Biochemist: Which surface of the Cad operon transcriptional activator from Enterobacteriaceae does this 93-residue minibinder cover?

The target sequence is MVSSRLSLFVLGLFFMQQPVVRVGEWLVTPSVNQISRKGRQLTLEPRLIDLLVFFARHPGEVLSRDELIDNVWTRNVVTSHVVTQSVSELRKSLKDGDDGSLEYIATVPKRGYKLTVPVIWCTEEGGGADAGYPRRNDDGRV

The starting binder is SKELDKEMKLLEKAIFKFMKQYIRKVAGLKSANENVKRMFNRVMEMVLGFYGDDLSKKQFKRFKKRLKKKVKKQVKIAKAEHAIRMAAEKLNQ

Predicted complex (target, then binder):
């Protein structure tokens, strides 16, 4: 026998594990650092998830390295090399060893990078500003 | 009350089950410890949201401390399990 409050708490844990956005073939679940598609589930470093989500907020837009730094590395001092390396790692993860037809992130020479696949945000009305990630500022500290 | 005590035991089991699954998924990341800490704190904030009016500060701190010990132990186990899986995959190549 399980109380209503306990049941709602467990449901909350379940929702934390649900995808918030689909990027091309990949469903993205930032709360558990995962991307998934049929038959595959990958866990990414949190920075790569943050990068992917930022691209997903700007589908089809060319984002400069400075824009990526300012919005993804908000609490770190980093060089443009870190951005280039992170984009390279994200590309590899999205391919997942499959040299298939979808190119997710295009380099636009001298300008930056562009997400080139469709983006569909899930559960947008229930999600608002609090969906997926906790946004309390100091939660990243020890 | 006896009813709250029983519910808190069930809650602890549910949280630990969730945390075990999460820990296993992040155990191979270089940021594993940081990710586990962030998720644990997020879940503890949920506990306060659902149960904060029924728990004294002392009761919550004991609950959190007990769970944190279990989670830290589980991180060590999951990292060891991950290392074994990686070694086994190497031998099959």
């Amino acid at each position: 026998m399980v109380s209503s409050r306990l049941s709602l708490f467990v449901l909350g844990l379940f929702f934390m594990q649900q995808p918030v956005v689909r990027v091309g073939e990949w469903l993205v679940t930032p709360s558990v650092n995962q991307i998934s598609r049929k038959g595959r589930q990958l866990t990414l470093e949190p920075r790569l998830i943050d990068l992917l989500v930022f691209f997903a907020r700007h589908p089809g837009e060319v984002l400069s390295r400075d824009e990526l730094i300012d919005n993804v590395w908000t609490r770190n001092v980093v060089t443009s090399h870190v951005v280039t390396q992170s984009v390279s790692e994200l590309r590899k993860s999205l391919k997942d060893g499959d040299d298939g037809s979808l190119e997710y992130i295009a380099t636009v020479p001298k300008r930056g990078y562009k997400l080139t696949v469709p983006v569909i945000w899930c559960t947008e009305e229930g999600g608002g500003a609090d969906a997926g990630y906790p946004r309390r500022n100091d939660d990243g500290r020890v | 009350s006896k009813e709250l005590d029983k519910e808190m035991k069930l809650l602890e089991k549910a949280i630990f089950k969730f945390m075990k699954q999460y820990i296993r998924k992040v155990a191979g990341l270089k940021s594993a410890n940081e990710n586990v800490k962030r998720m644990f704190n997020r879940v503890m904030e949920m506990v306060l949201g659902f149960y904060g009016d029924d728990l004294s500060k002392k009761q919550f701190k004991r609950f959190k401390k007990r769970l944190k010990k279990k989670v830290k132990k589980q991180v060590k186990i999951a990292k060891a399990e991950h290392a074994i899986r990686m070694a086994a995959e190497k031998l099959n190549q």

Structural biologist: Mainly a hydrophobic helix bearing the target's Leu6, Phe9, Leu13 and Met16, with Arg5 at one end. The binder's first two helices lie against it, and the loop between them reaches the target's Thr43, Leu44 and Glu45, near Val32 and Pro46. Every structure and effect here is computed by a prediction model, not measured. Each mutant is compared with the reference, the best design so far.

Biochemist: What does p.Glu7Asp do in the binder's first helix?

Structural biologist: Predicted binding is reduced. Glu7 hydrogen-bonds to the target's Ser3 and forms a salt bridge with Arg5, while the shorter Asp keeps only the hydrogen bond. The pose shifts, and the binder's Tyr22 and Leu29 lose contacts, so the cost in this background may extend beyond the salt bridge.

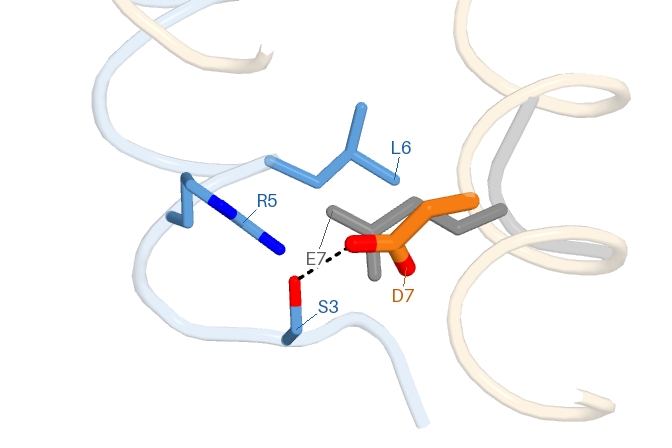
The p.Glu7Asp swap near target Ser3, Arg5 and Leu6, with the old binder laid onto the new pose, the old side chain gray, the new one orange and target residues blue. Each close-up shows one of several predicted models, with close polar atoms joined by dashes; the text counts only contacts that most of the models share.

Biochemist: And p.Gln59Glu, in the third helix?

Structural biologist: Predicted binding is essentially unchanged. Neither side chain makes lasting contact with the target, so the added charge has no evident partner. The binder's Glu7 gains a contact with the target's Leu6, without apparent benefit.

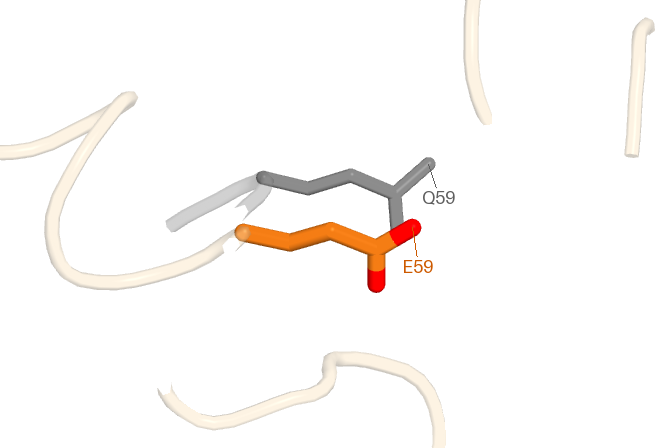
The p.Gln59Glu swap, with no target residue near enough to draw.

Biochemist: How about reversing a charge in the second helix with p.Glu34Arg?

Structural biologist: That mutant is expected to be a weaker binder. Neither Glu nor Arg steadily touches the target, yet the pose moves. The binder's Phe18 leaves the target's Met16, Tyr22 trades Val32 for Ser31, and Leu29 trades Thr43 for Val32. A new salt bridge from binder Lys25 to target Glu124 apparently fails to compensate.

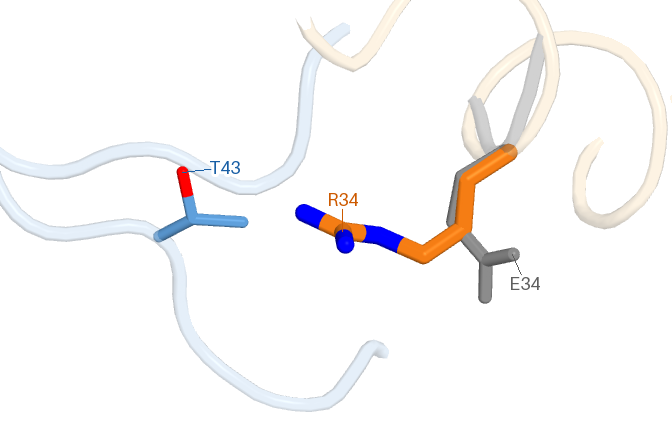
The p.Glu34Arg swap near target Thr43, with the old binder laid onto the new pose.

Biochemist: What about a neutral residue there, p.Glu34Asn?

Structural biologist: The predicted effect is negative. Asn also has no steady partner, but the pose shifts and the binder's Leu29 comes away from the target's Thr43, Leu44 and Glu45. Both swaps remove an acid, so Glu34 may help position the nearby loop, though direct contacts don't explain it.

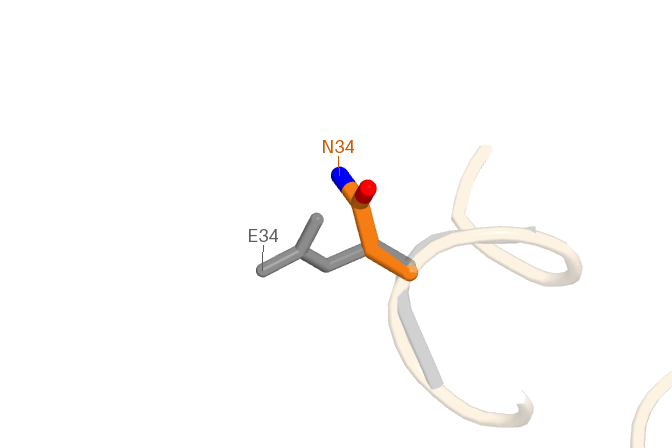
The p.Glu34Asn swap, with the old binder laid onto the new pose and no target residue close enough to show.

Biochemist: What happens with p.Asn35Arg/p.Lys37Arg?

Structural biologist: By the model, it is less likely to bind. The binder's Asn35 hydrogen-bonds to the target's Asn33 and rests against Pro46; Arg instead pairs with Glu125 in a shifted pose. The binder's Tyr22 and Leu29 lose packing too. Position 37 has no steady contact either way, which makes Arg35 the likelier cause, but the swaps aren't separated.

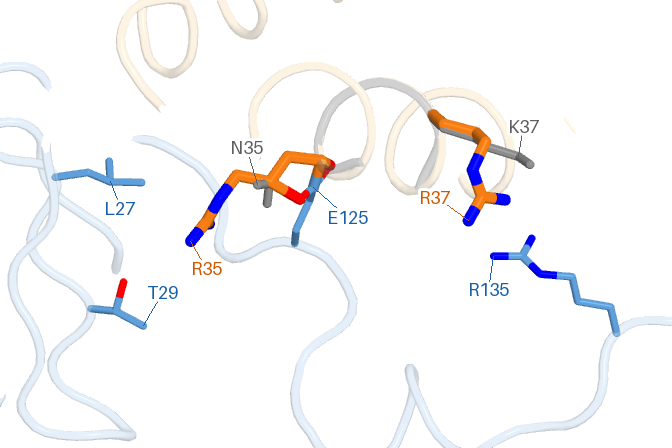
The p.Asn35Arg/p.Lys37Arg swaps with target Leu27, Thr29, Glu125 and Arg135, the old binder laid onto the new pose.

Biochemist: And p.Gln74Arg?

Structural biologist: It makes no real difference to predicted binding. This third-helix position stays clear of the target with either residue, so the starting design remains the reference.

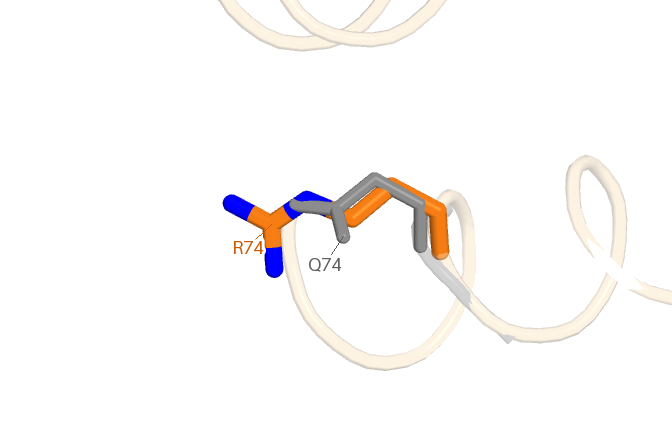
The p.Gln74Arg swap, with no target residue within drawing range.

Biochemist: What does p.Met39Leu do in the second helix?

Structural biologist: Predicted binding is improved. Met39 lies against the target's Met16, whereas the branched Leu meets Val32. The binder's Tyr22 and Asn35 gain hydrogen bonds to the target backbone at Val32 and Leu44, respectively, and its Arg38 settles against Pro46. The binder's loop gives up contacts with Leu44 and Glu45, but the helices may be better seated. This becomes the reference.

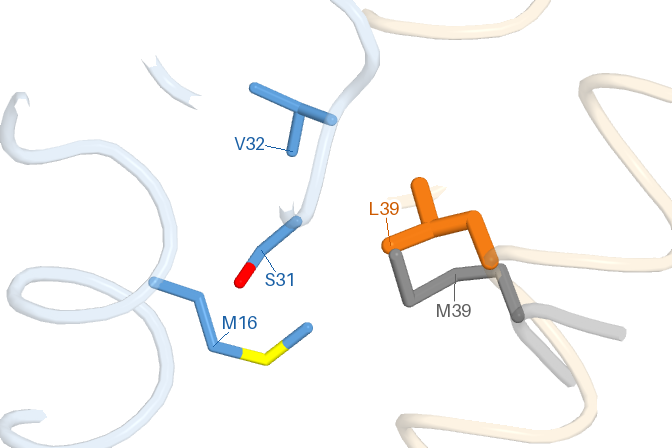
The p.Met39Leu swap beside target Met16, Ser31 and Val32.

Biochemist: How does p.Phe18Ile fare in the first helix?

Structural biologist: The predicted effect is about neutral. Phe18 sits against the target's Leu13 and Gln17, which the smaller Ile only grazes. That looser fit seems tolerable, though the reference keeps Phe.

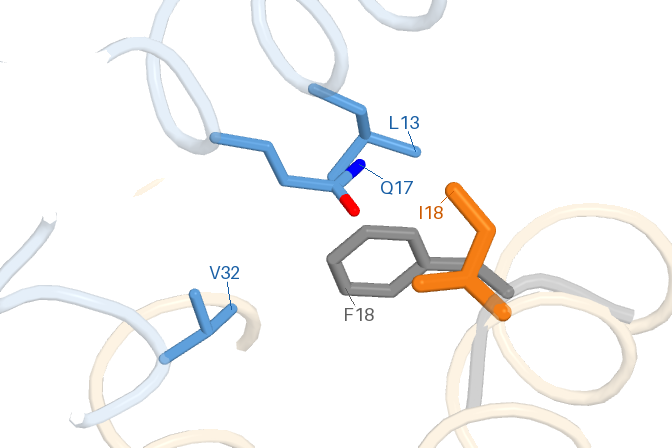
The p.Phe18Ile swap with target Leu13, Gln17 and Val32.

Biochemist: What about p.Glu7Asp/p.Arg42Lys?

Structural biologist: This mutant is expected to be a stronger binder. Asp7 hydrogen-bonds to the target's Ser3, replacing Glu's contact with Val2 and salt bridge to Arg5. In the second helix, Lys42 lies against the target's Met16 and Ser31, which Arg only brushed, perhaps because its slimmer tip fits better. The binder's Tyr51 also gains a hydrogen bond to the backbone of target Leu6. Asp7 alone was unfavorable, but before Leu39 was present, so neither swap can take sole credit. Both enter the reference.

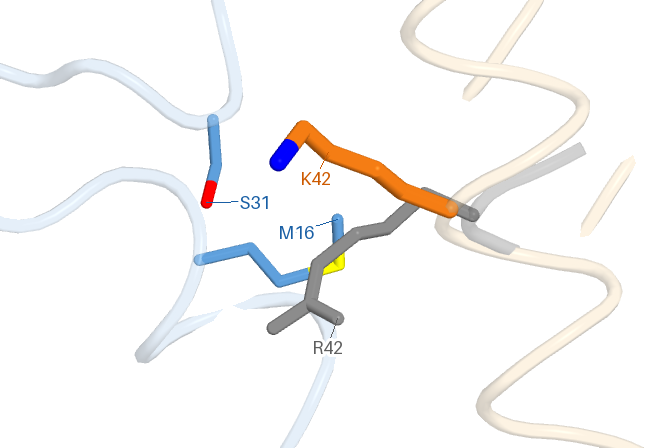
The p.Arg42Lys swap next to target Met16 and Ser31.

Biochemist: And p.Tyr51Ile, further along that helix?

Structural biologist: Predicted binding is sharply reduced. Tyr51 lies against the target's Arg5 while hydrogen-bonding to the Leu6 backbone. Ile has neither a flat ring nor a hydrogen-bonding group, which may be why the model cannot place this mutant with confidence.

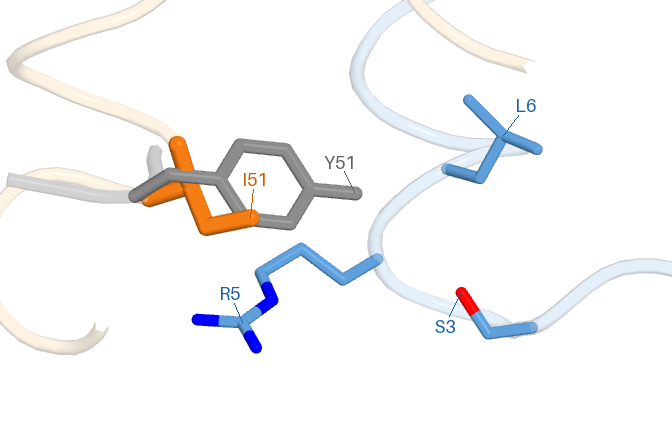
The p.Tyr51Ile swap laid onto the earlier design's pose, with target Ser3, Arg5 and Leu6.

Biochemist: What comes of p.Leu10Pro/p.Leu11Asp?

Structural biologist: It is far less likely to bind, by the model, and no reliable pose emerges. In the reference, both leucines cover the target's Leu6, and Leu11 also meets Phe9. Proline tends to break a helix, and Asp would put charge against a greasy patch. Either could be responsible.

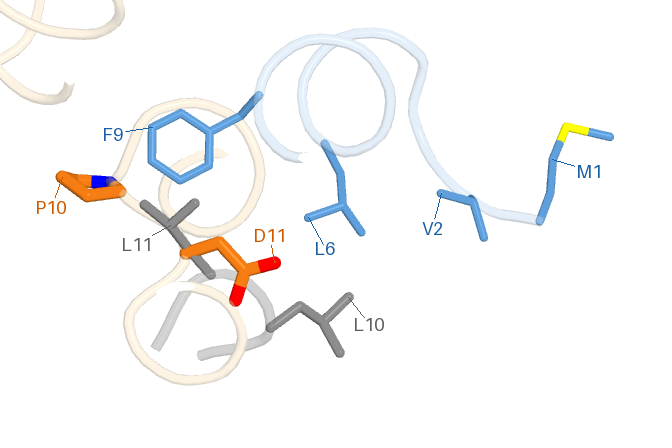
The p.Leu10Pro/p.Leu11Asp swaps with target Met1, Val2, Leu6 and Phe9.

Biochemist: What does p.Asn35Met do?

Structural biologist: The predicted effect is positive. Met gives up Asn's hydrogen bond to the backbone of target Leu44, but packs against Asn33 as well as Pro46. The binder's Lys30 and Ser31 gain hydrogen bonds to the target's Glu45, while its Glu34 leaves Pro46 and its Arg38 loses a salt bridge to Asp50. A flexible, uncharged side chain may fill this spot and let the loop settle. Met35 joins the reference.

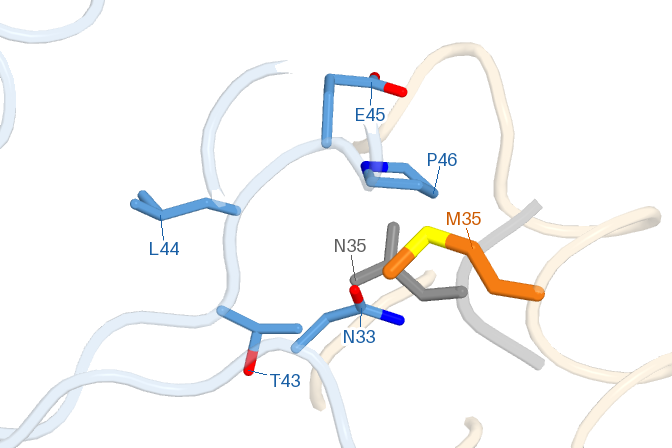
The p.Asn35Met swap among target Asn33, Thr43, Leu44, Glu45 and Pro46.

Biochemist: How about p.Tyr22Asp, in the first helix?

Structural biologist: Expect a weaker binder. Tyr22 both leans on the target's Val32 and hydrogen-bonds to its backbone. Asp hardly reaches that residue, probably being too short and too polar to replace the ring.

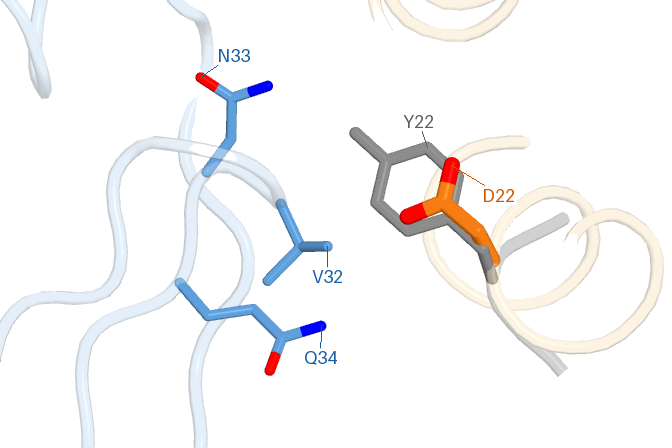
The p.Tyr22Asp swap near target Val32, Asn33 and Gln34.

Biochemist: And p.Asp7Ser?

Structural biologist: Predicted binding stays about the same. Ser loses Asp's hydrogen bond to the target's Ser3 and finds no steady replacement, suggesting that this bond contributes little here. The reference retains Asp.

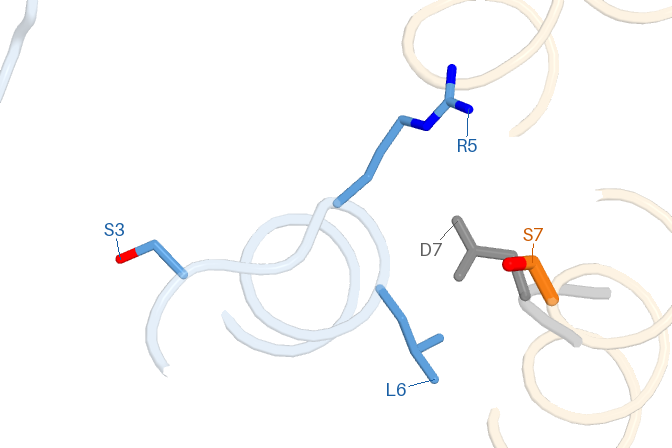
The p.Asp7Ser swap with target Ser3, Arg5 and Leu6.

Biochemist: What about p.Ser31Asn, in the binder's loop?

Structural biologist: The predicted effect is strongly negative. The binder's Ser31 hydrogen-bonds to the target's Glu45 through both backbone and side chain, and nestles against Pro46. With Asn, the model finds no trustworthy pose. Although also polar, Asn may be too large to preserve that close geometry.

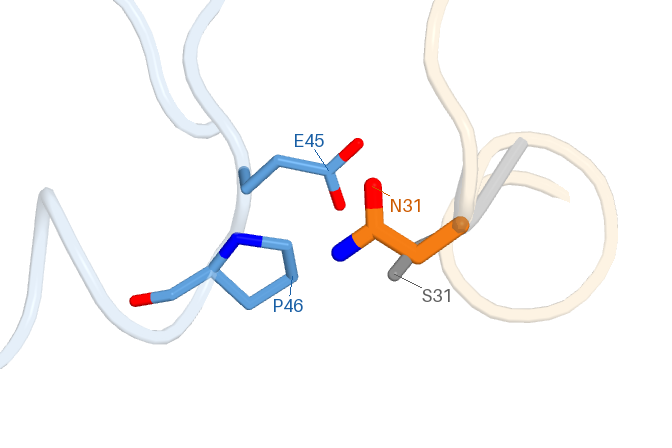
The p.Ser31Asn swap laid onto the earlier design's pose, beside target Glu45 and Pro46.

Biochemist: How does p.Tyr51Trp compare?

Structural biologist: Predicted binding is effectively unchanged. Trp lacks Tyr's backbone hydrogen bond, but keeps contact with the target's Arg5 and spreads onto Leu6 and Phe9. The binder's Leu39 also picks up the target's Met16. Set beside Ile, this suggests that a large aromatic ring matters more than the hydroxyl. Tyr stays in the reference.

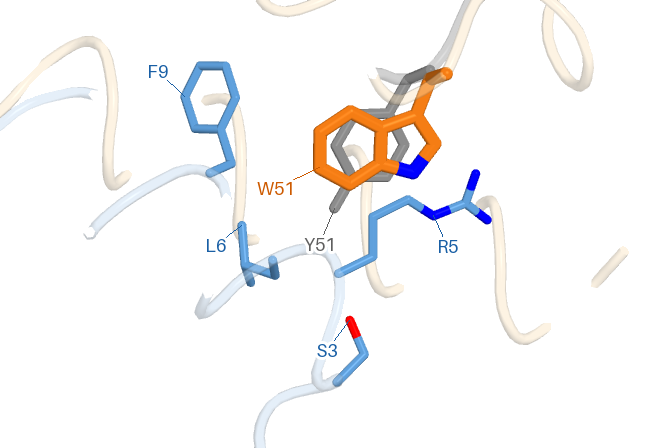
The p.Tyr51Trp swap with target Ser3, Arg5, Leu6 and Phe9.

Biochemist: And p.Lys25Arg/p.Met35Arg?

Structural biologist: That is expected to be a much weaker binder, and it adopts a different pose. The binder's Lys25 hydrogen-bonds to the target's Gln41, whereas Arg25 merely skims Gln17 and Gln18. Arg35 loses Met's packing against Asn33 and Pro46 and has no stable partner. Both mutants carrying Arg35 fare poorly, hinting that it is unsuitable, but each includes another swap.

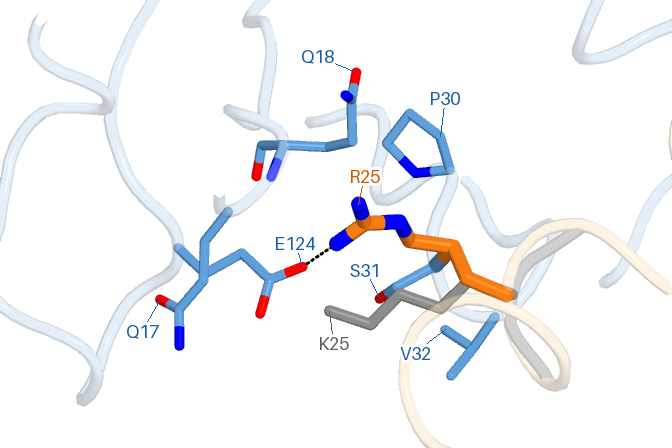
The p.Lys25Arg swap with target Gln17, Gln18, Pro30, Ser31, Val32 and Glu124, the old binder laid onto the new pose.

Biochemist: What does p.Leu29Pro do to the loop?

Structural biologist: Predicted binding is greatly reduced. Leu29 rests on the target's Thr43, and Pro loses that contact. The binder's Met35 now touches Thr43, but the hydrogen bonds from binder Lys25 to target Gln41 and from the Lys30 backbone to Glu45 disappear. Proline's constrained backbone plausibly distorts the loop.

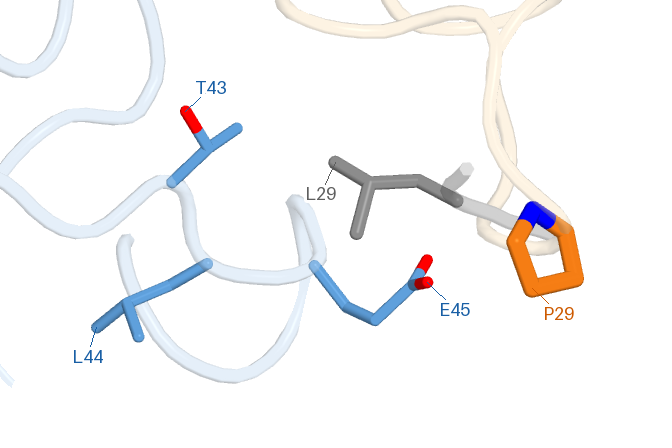
The p.Leu29Pro swap near target Thr43, Leu44 and Glu45.

Biochemist: Which design comes out best overall?

Structural biologist: The one carrying p.Glu7Asp/p.Asn35Met/p.Met39Leu/p.Arg42Lys. It is expected to be a much stronger binder than the start, and its interface is modelled with confidence.

Its sequence is SKELDKDMKLLEKAIFKFMKQYIRKVAGLKSANEMVKRLFNKVMEMVLGFYGDDLSKKQFKRFKKRLKKKVKKQVKIAKAEHAIRMAAEKLNQ

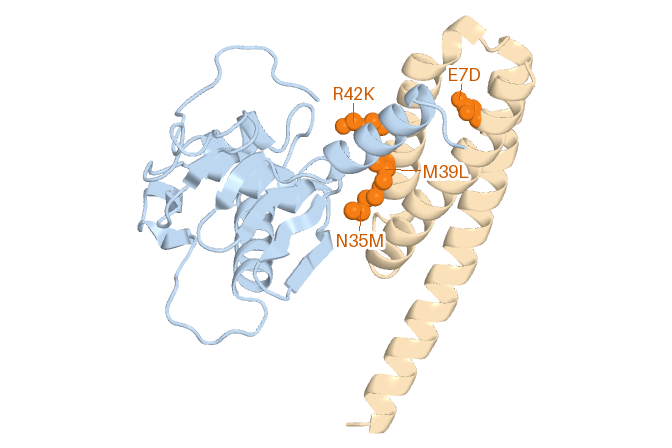
The whole final complex, with the target pale blue, the binder pale orange and side chains that differ from the start as orange spheres.

Biochemist: So what does this target want from a binder?

Structural biologist: The predictions favor hydrophobic cover for the target's helix from Leu6 to Met16. The binder supplies it through Leu10, Leu11, Ile15, Phe18, Val43, Met46, Val47 and Phe50, though most are never varied singly, and Ile serves at 18. Beside the target's Arg5, they favor a large aromatic at binder position 51, with Asp54 providing a salt bridge.

At the other end, they favor the binder's Tyr22 against Val32, Leu29 against Thr43, a small Ser31 hydrogen-bonding to Glu45, and Met35 against Asn33 and Pro46. Leu39 and, alongside Asp7, Lys42 accompany predicted gains, although neither holds a steady contact in the final complex.

They argue against proline in the loop at 29, proline with an acid at 10 and 11, Asp at 22, Asn at 31, Ile at 51 and probably Arg at 35. Glu34 is best kept despite its lack of steady contact, while the swaps at third-helix positions 59 and 74 offer no predicted gain.